The target is a DUF3783 domain-containing protein.

Target sequence: MAKMMETVLYYNPGRPETMKHVAMMKSVLVRMGVRIRNIGPEQVLEKVGYLAGMEGYEAAGGSAGADGAGAQGADGERTGAGPGELPVIPEEVMVLKQFSSQRLDMLLAGLRRAGVPRIALKAVLTEHNSDWTFYHLYQELKEEHETMTAGQQP

Starting minibinder sequence: SSRELRELLMAFMYAVIEDLERAERLARELYERFGGINPKAREVVEIFYEAIKNDYDPNIVGELFDVLNELVKELERQ

The two are predicted to dock like this:
């Protein structure tokens, strides 16, 4: 039995000027019955499979389930590298899980009809890329996008 | 005050994107505190409920954010 849970993992850097189009995009997804999983900047080093809710994946980092840097409760001060320098994704990323080609076409047409600006960095979730961190997926998407815009064929 | 309205509008905008139950609570607060004294704040709430009534039609949601952004900008000039 295949339980179809069409899902979009969506990352936006959170700039106020994009909020209108984010809201419009999400309304299209909701009306299509697509599940939305919002990806925050604190999650970019999590595996895509974990973020997508796939079985067999666990949260990244040794601090999953632990709630405190080593100096918990000692004086309220955080120690060490925990809260540190997460890499920054400066643009929208959309990852599509469990979409047929027809349903993807419907989504893209719906976004176009609603006037949502094109999201350049889109990926389809696969077994291969589900093992990547979200940030690594972004890097691959960005590199591929830049190669295509350089005018050469894949 | 204008600052209080602006802060509430910003919280509402984020809630519409992230948490619709919270957005409904904030819409009621907007209406109760400002709907009788600020016509655009009242309009924001009315458009939000129109969006709900129409299953969050993307065009109505877009109109909502147009009015929201305009009002926030007006309040920032004070």
């Amino acid at each position: 039995m295949a339980k179809m849970m069409e899902t979009v993992l969506y990352y936006n850097p959170g700039r106020p000027e994009t909020m209108k189009h984010v809201a419009m995009m999400k309304s299209v997804l909701v009306r299509m019955g697509v599940r939305i999983r919002n990806i925050g900047p604190e999650q970019v080093l999590e595996k895509v499979g974990y973020l997508a809710g796939m079985e067999g994946y666990e949260a990244a980092g040794g601090s999953a389930g632990a709630d405190g840097a080593g100096a918990q409760g000692a004086d309220g001060e955080r120690t060490g590298a925990g809260p540190g320098e997460l890499p920054v994704i400066p643009e929208e990323v959309m990852v599509l899980k469990q979409f047929s080609s027809q349903r993807l076409d419907m989504l893209l047409a719906g976004l176009r009809r609603a006037g949502v600006p094109r999201i350049a960095l889109k990926a389809v979730l696969t077994e291969h890329n589900s093992d990547w961190t979200f940030y690594h997926l972004y890097q691959e998407l960005k590199e591929e996008h830049e190669t295509m815009t350089a005018g050469q064929q894949p | 005050s204008s600052r209080e309205l602006r802060e509430l509008l910003m919280a509402f905008m984020y809630a519409v994107i992230e948490d619709l139950e919270r957005a409904e609570r904030l819409a009621r607060e907007l209406y109760e505190r400002f709907g009788g004294i600020n016509p655009k704040a009242r309009e924001v709430v009315e458009i939000f409920y129109e969006a709900i009534k129409n299953d969050y039609d993307p065009n109505i949601v877009g109109e909502l954010f147009d009015v929201l952004n305009e009002l926030v900008k007006e309040l920032e000039r004070q």

All structures and binding effects described here are predicted by computation, and none has been measured.

## Mutant 1

Does F12L+A41L+P58Q bind better or worse than its parent, the best design so far (here, the starting one)? Worse, by prediction. In the parent, Pro58 in helix 4 rests against the target's Ser27, Val28, Arg31 and Ala114, while the other two positions make no lasting contact. Trading that compact ring for a flexible, polar glutamine is the likeliest cause.

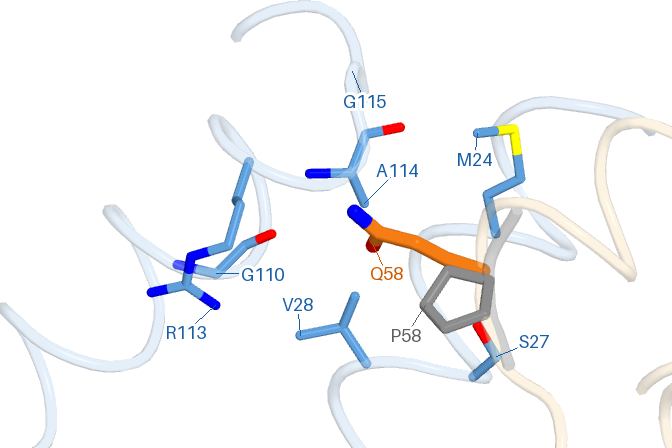
P58Q on the parent's pose, with the old side chain gray, the new one orange, and target residues including Ser27, Val28 and Ala114 blue. The close-ups each come from a single predicted structure, whose polar contacts are dashed; the text counts only contacts that most of the models share.

## Mutant 2

Would V44I+V61L+G62K lose grip on the target? Yes, its predicted grip loosens greatly. The binder's Val61 sits against target Ala23, Gly62 grazes target Lys20 and Met24, and Val44 has no steady partner. The mutant cannot be placed reliably, perhaps because larger side chains hold helix 4 away from the target helix.

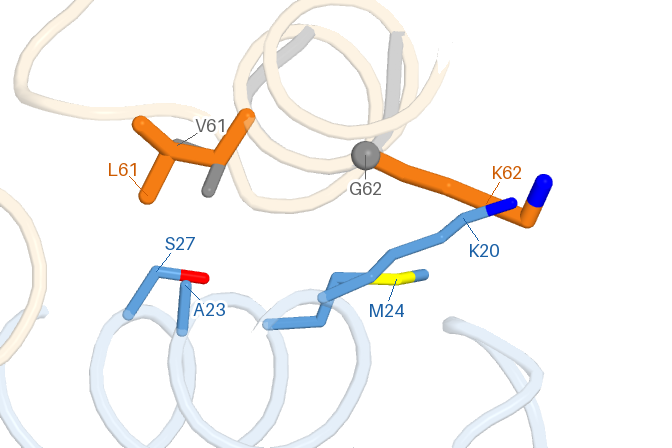
V61L+G62K on the parent's pose, beside target Lys20, Ala23 and Met24.

## Mutant 3

Would Y14I+I17L outcompete the parent for the target? No, it is expected to lose badly. In binder helix 1, Tyr14 leans on target Met19, and Ile17 on target Met19, Val22 and Lys26. Both replacements are hydrophobic, which suggests that shape matters here as well as greasiness.

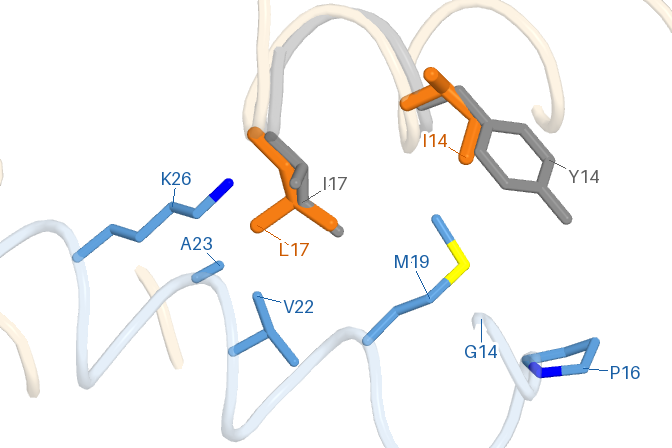
Y14I+I17L on the parent's pose, near target Met19, Val22 and Lys26.

## Mutant 4

Is Y56E an upgrade for binding? No, it is a large predicted downgrade. The binder's loop residue Tyr56 has a backbone hydrogen bond with target Ser27, which does not readily explain why the side chain matters. The aromatic ring may help hold the loop in shape.

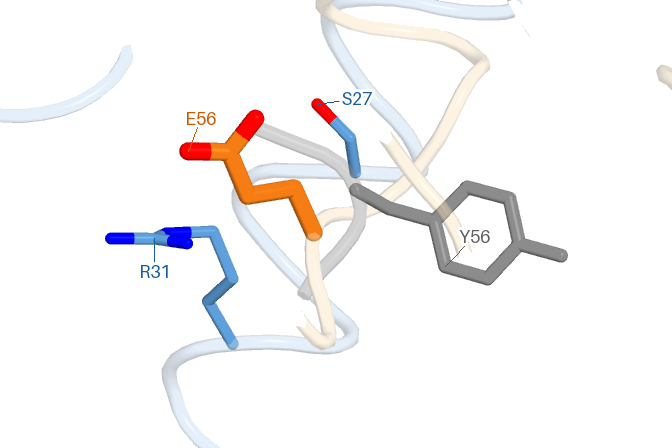
Y56E on the parent's pose, with target Ser27 and Arg31.

## Mutant 5

Does Y14S leave the binder holding the target better or worse than the parent does? Worse, in the model. Serine is small and polar, and probably cannot cover target Met19 as the binder's Tyr14 does. Since the substitution comes alone, the loss belongs to this position.

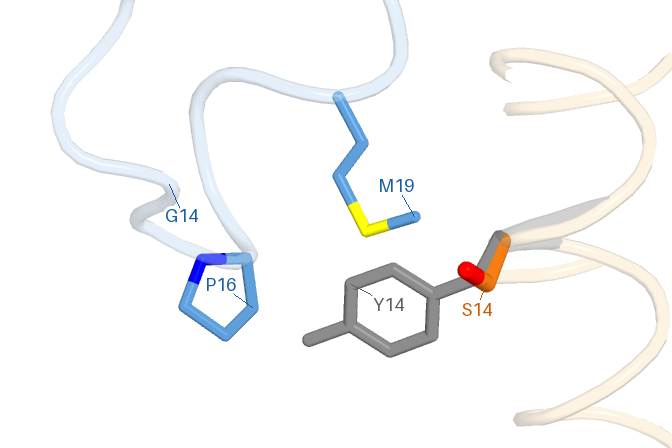
Y14S on the parent's pose, near target Pro16 and Met19.

## Mutant 6

If D57W+V61I+D66E were made, would it lose grip? Yes, the computed grip is much looser. The binder's Asp57 skims target Ser27 and Arg31, Val61 meets target Ala23, and Asp66 forms a salt bridge with target Lys20. Every replacement is larger, so crowding is plausible, but none can be singled out.

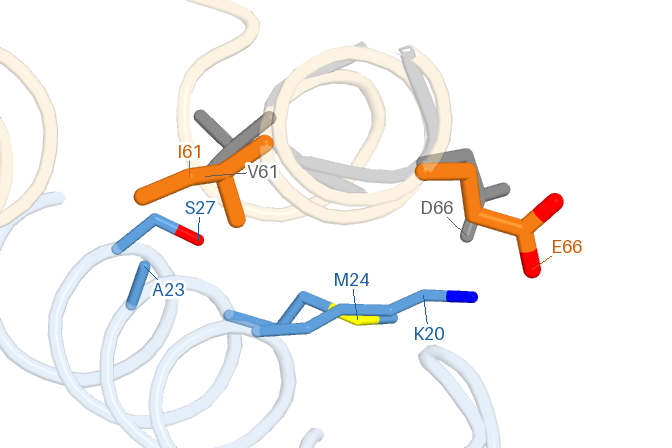
V61I+D66E on the parent's pose, facing target Lys20 and Ala23.

## Mutant 7

Would I17K+D55N+N59S beat the parent to the target? No, it is predicted to lose. Binder Asp55 has a backbone hydrogen bond with target Arg31, and binder Asn59 hardly reaches target Ala114. The stronger suspect is I17K, which puts a positive charge where isoleucine lay against the target's Met19, Val22 and like-charged Lys26.

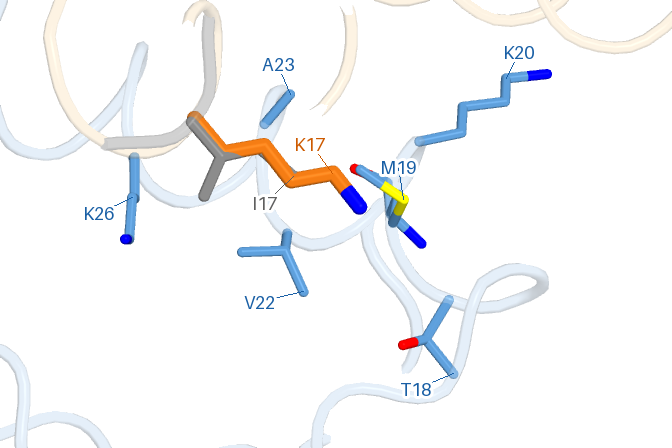
I17K on the parent's pose, among target Met19, Val22 and Lys26.

## Mutant 8

Is I17V+R22E+F65Y an upgrade over the parent? Yes, it is a predicted upgrade and becomes the new parent. The binder's smaller Val17 keeps target Lys26 but gives up target Met19 and Val22, while binder Glu18 gains a salt bridge to that lysine. Binder Tyr65 covers target Met19, Lys20 and Ala23 as phenylalanine did, and binder Glu22 makes no steady contact. The new bridge may explain the gain, though no single substitution can take the credit.

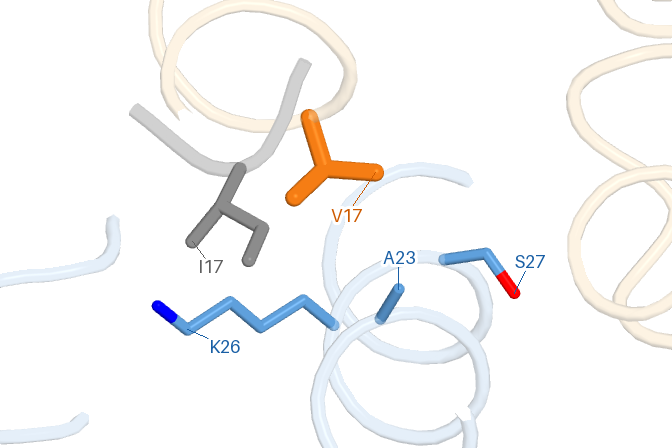
I17V with the old binder laid onto the new pose, beside target Ala23, Lys26 and Ser27.

## Mutant 9

Does E18R+D66I bind better or worse than this new parent? Far worse, by prediction. The binder's Glu18 pairs with target Lys26 and hydrogen-bonds to target Asn38, while its Asp66 pairs with target Lys20. Neither arginine nor isoleucine can form a salt bridge with lysine, which probably accounts for the loss.

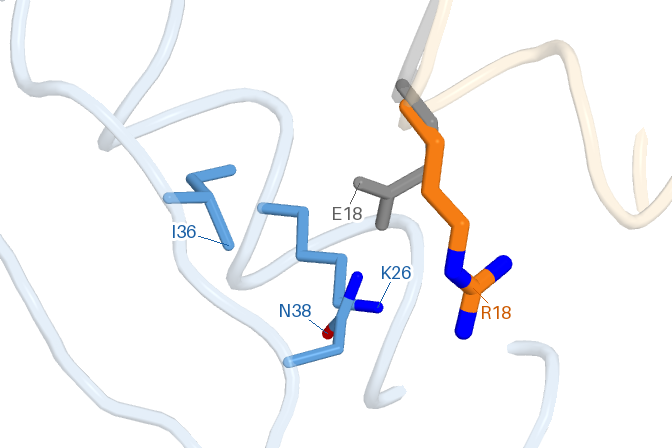
E18R on the parent's pose, near target Lys26 and Asn38.

## Mutant 10

Would V17M+E18Y loosen the binder's hold? Yes, the modelled hold weakens sharply. The parent's Val17 and Glu18 both lie against target Lys26. The substitutions add bulk there and remove the negative charge, and either effect could be responsible.

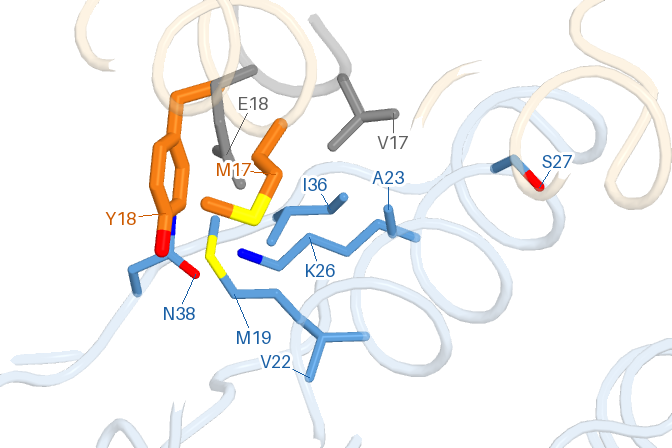
V17M+E18Y on the parent's pose, with target Ala23, Lys26 and Asn38.

## Mutant 11

Would E18H+D66P outcompete the parent? No, it is expected to fall far behind. The binder again loses the acids that pair with target Lys26 and Lys20. Proline, lacking a backbone amide hydrogen, may also distort helix 4.

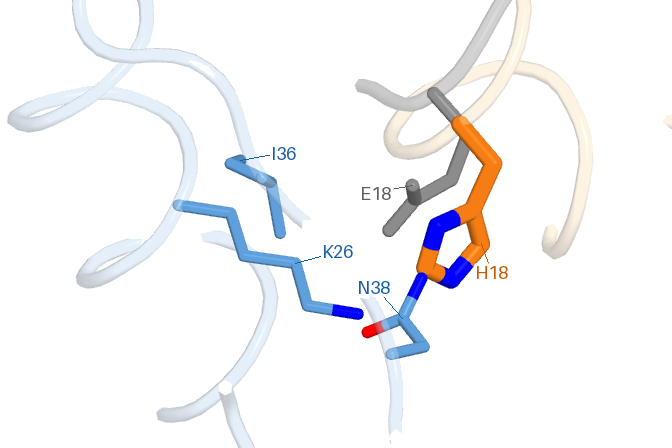
E18H on the parent's pose, beside target Lys26 and Asn38.

## Mutant 12

Is D57L an upgrade for binding? No, it is a steep predicted downgrade. The binder's Asp57 only brushes target Ser27 and Arg31, so contacts do not explain the drop. Aspartate often caps the start of a helix, and it may do so here for helix 4.

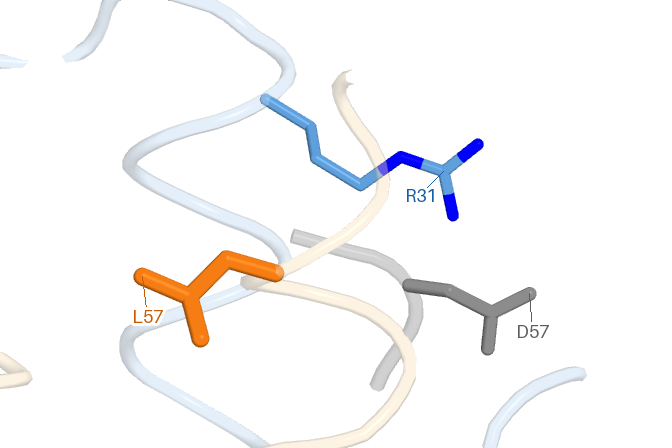
D57L on the parent's pose, near target Arg31.

## Mutant 13

Does the M13V+E18S+D57Q mutant bind the target more tightly or less tightly than the parent? Much less tightly, as computed. It shortens binder Met13, which rests on target Met19, removes the charge on binder Glu18 that pairs with target Lys26, and replaces the binder's loop residue Asp57. Any of these could contribute.

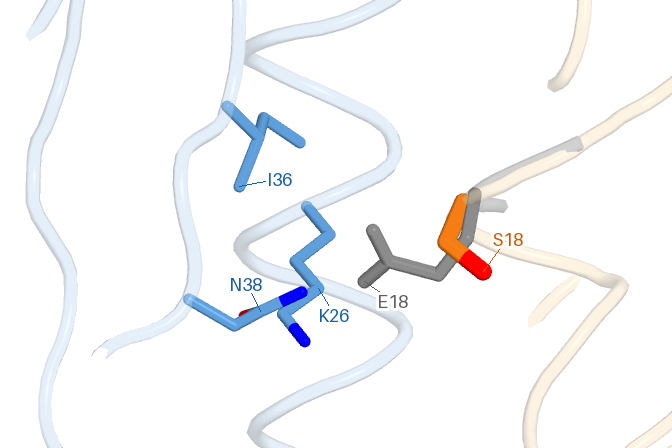
E18S on the parent's pose, with target Lys26 and Asn38.

## Mutant 14

Would D57L+G62A lose grip on the target? Yes, its predicted grip is far weaker. D57L already does comparable harm alone, so this says little about adding a methyl group at binder Gly62, close to target Lys20 and Met24.

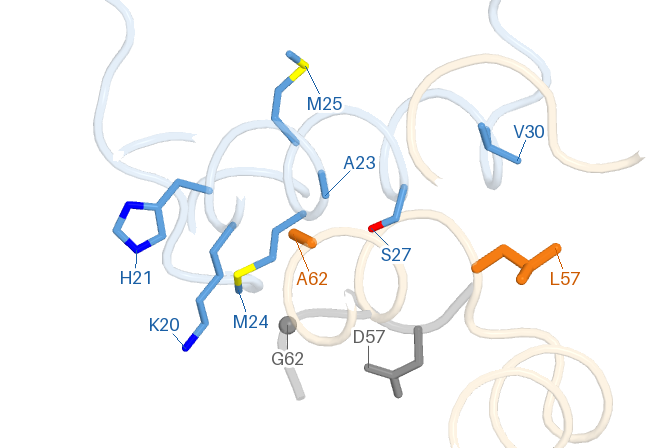
D57L+G62A on the parent's pose, along target Lys20, Met24 and Ser27.

## Mutant 15

Would V17M+P58Y+N59Y win the target from the parent? No, the prediction is a heavy loss. Binder Pro58 nestles against target Val28, Arg31 and Ala114, with binder Asn59 at the edge of that patch. Tyrosines may be too large there, although methionine beside target Lys26 could also be at fault.

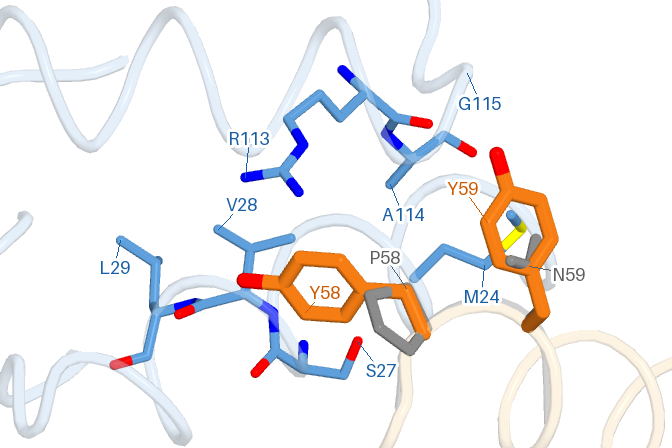
P58Y+N59Y on the parent's pose, near target Val28 and Ala114.

## Mutant 16

Is E18D an upgrade over the parent? Yes, it is a predicted upgrade and is carried forward. Binder Asp18 no longer lies along target Lys26, yet keeps that salt bridge and the hydrogen bond to target Asn38. The shorter acid may make these bonds with less flexibility to give up. The gain comes despite loss of the backbone hydrogen bond between binder Tyr56 and target Ser27.

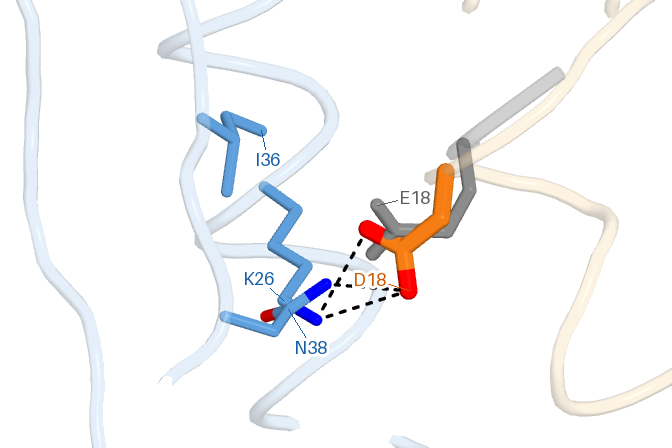
E18D with target Lys26, Ile36 and Asn38.

## Mutant 17

Does D55Q+L68M leave the binder gripping the target better or worse than the parent does? Better, by prediction, and this mutant becomes the parent. Binder Gln55 keeps the backbone hydrogen bond with target Arg31, and binder position 68 has no steady contact before or after. The contacts reveal neither why it improves nor which substitution helps.

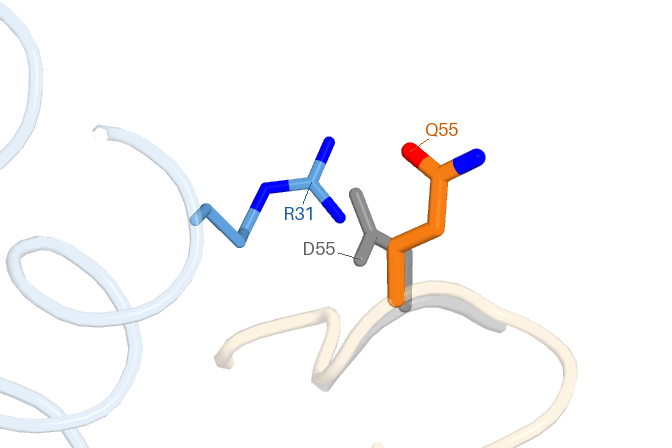
D55Q beside target Arg31.

## Mutant 18

If Y14L+G62E were made, would its grip slip? Yes, the modelled grip loosens a great deal. Binder Glu62 now presses on target Lys20 and Met24, but Leu14 fails to hold target Met19. The binder's Pro58 also loses its packing with target Val28, and its Asp66 with target Lys20. The added side chain may be nudging helix 4 out of place.

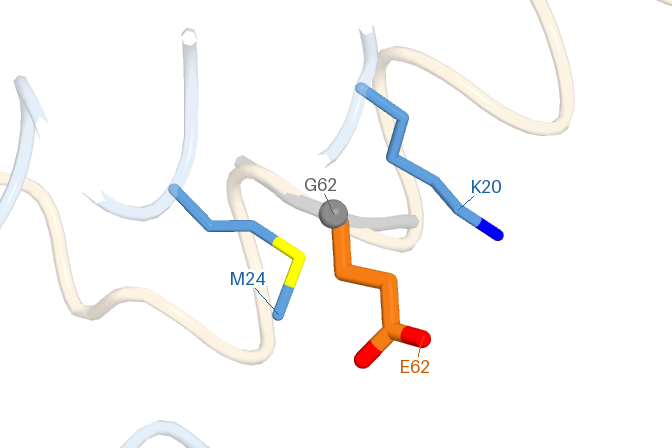
G62E with target Lys20 and Met24.

## Mutant 19

Would D18E+Y65F outcompete the parent? No, it is predicted to lose by a wide margin. Binder Phe65 covers the same target residues as tyrosine, but binder Glu18 loses the bridge to target Lys26 and scarcely reaches target Asn38. Glutamate does form that bridge in mutant 8, alongside Tyr65, so its length alone is unlikely to be the whole explanation.

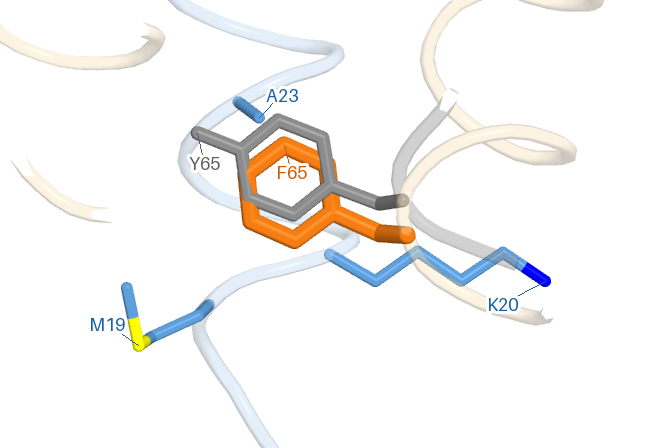
Y65F against target Met19, Lys20 and Ala23.

## What the target wants

The best design is mutant 17, which carries I17V+E18D+R22E+D55Q+F65Y+L68M and is predicted to bind far better than the start, with a confidently modelled interface.

Final sequence: SSRELRELLMAFMYAVVDDLEEAERLARELYERFGGINPKAREVVEIFYEAIKNQYDPNIVGELYDVMNELVKELERQ

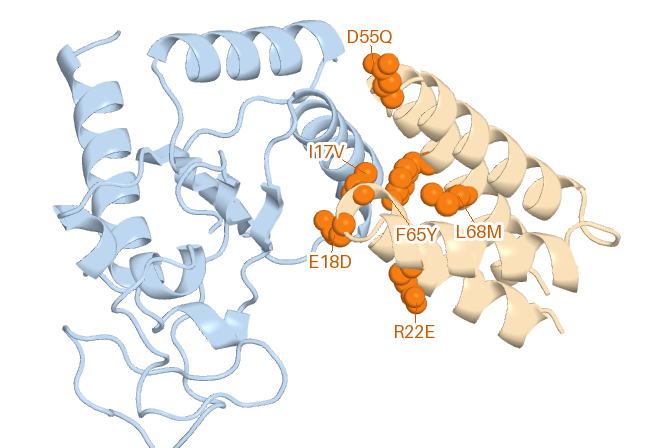
The final complex, with the target pale blue, the binder pale orange, and side chains that differ from the start as orange spheres.

The predictions favor a hydrophobic center flanked by acids. The binder's Met13, Tyr14 and Tyr65 cover target Met19, while its compact Val17 and Val61 meet target Ala23. Binder Asp66 pairs with target Lys20, and binder Asp18, preferred over glutamate, engages target Lys26 and Asn38. Further along, the binder's Asn54 and Gln55 make backbone hydrogen bonds with target Arg31, and its Pro58 fits against target Val28, Arg31 and Ala114.

The predictions also favor keeping the binder's Tyr14, Tyr56 and Asp57, each of which proves costly to replace on its own, even though Asp57 has so little contact. With less certainty, because the substitutions come in groups, they argue against removing the acids at binder positions 18 and 66 or adding bulk at 17, 58, 61 and 62.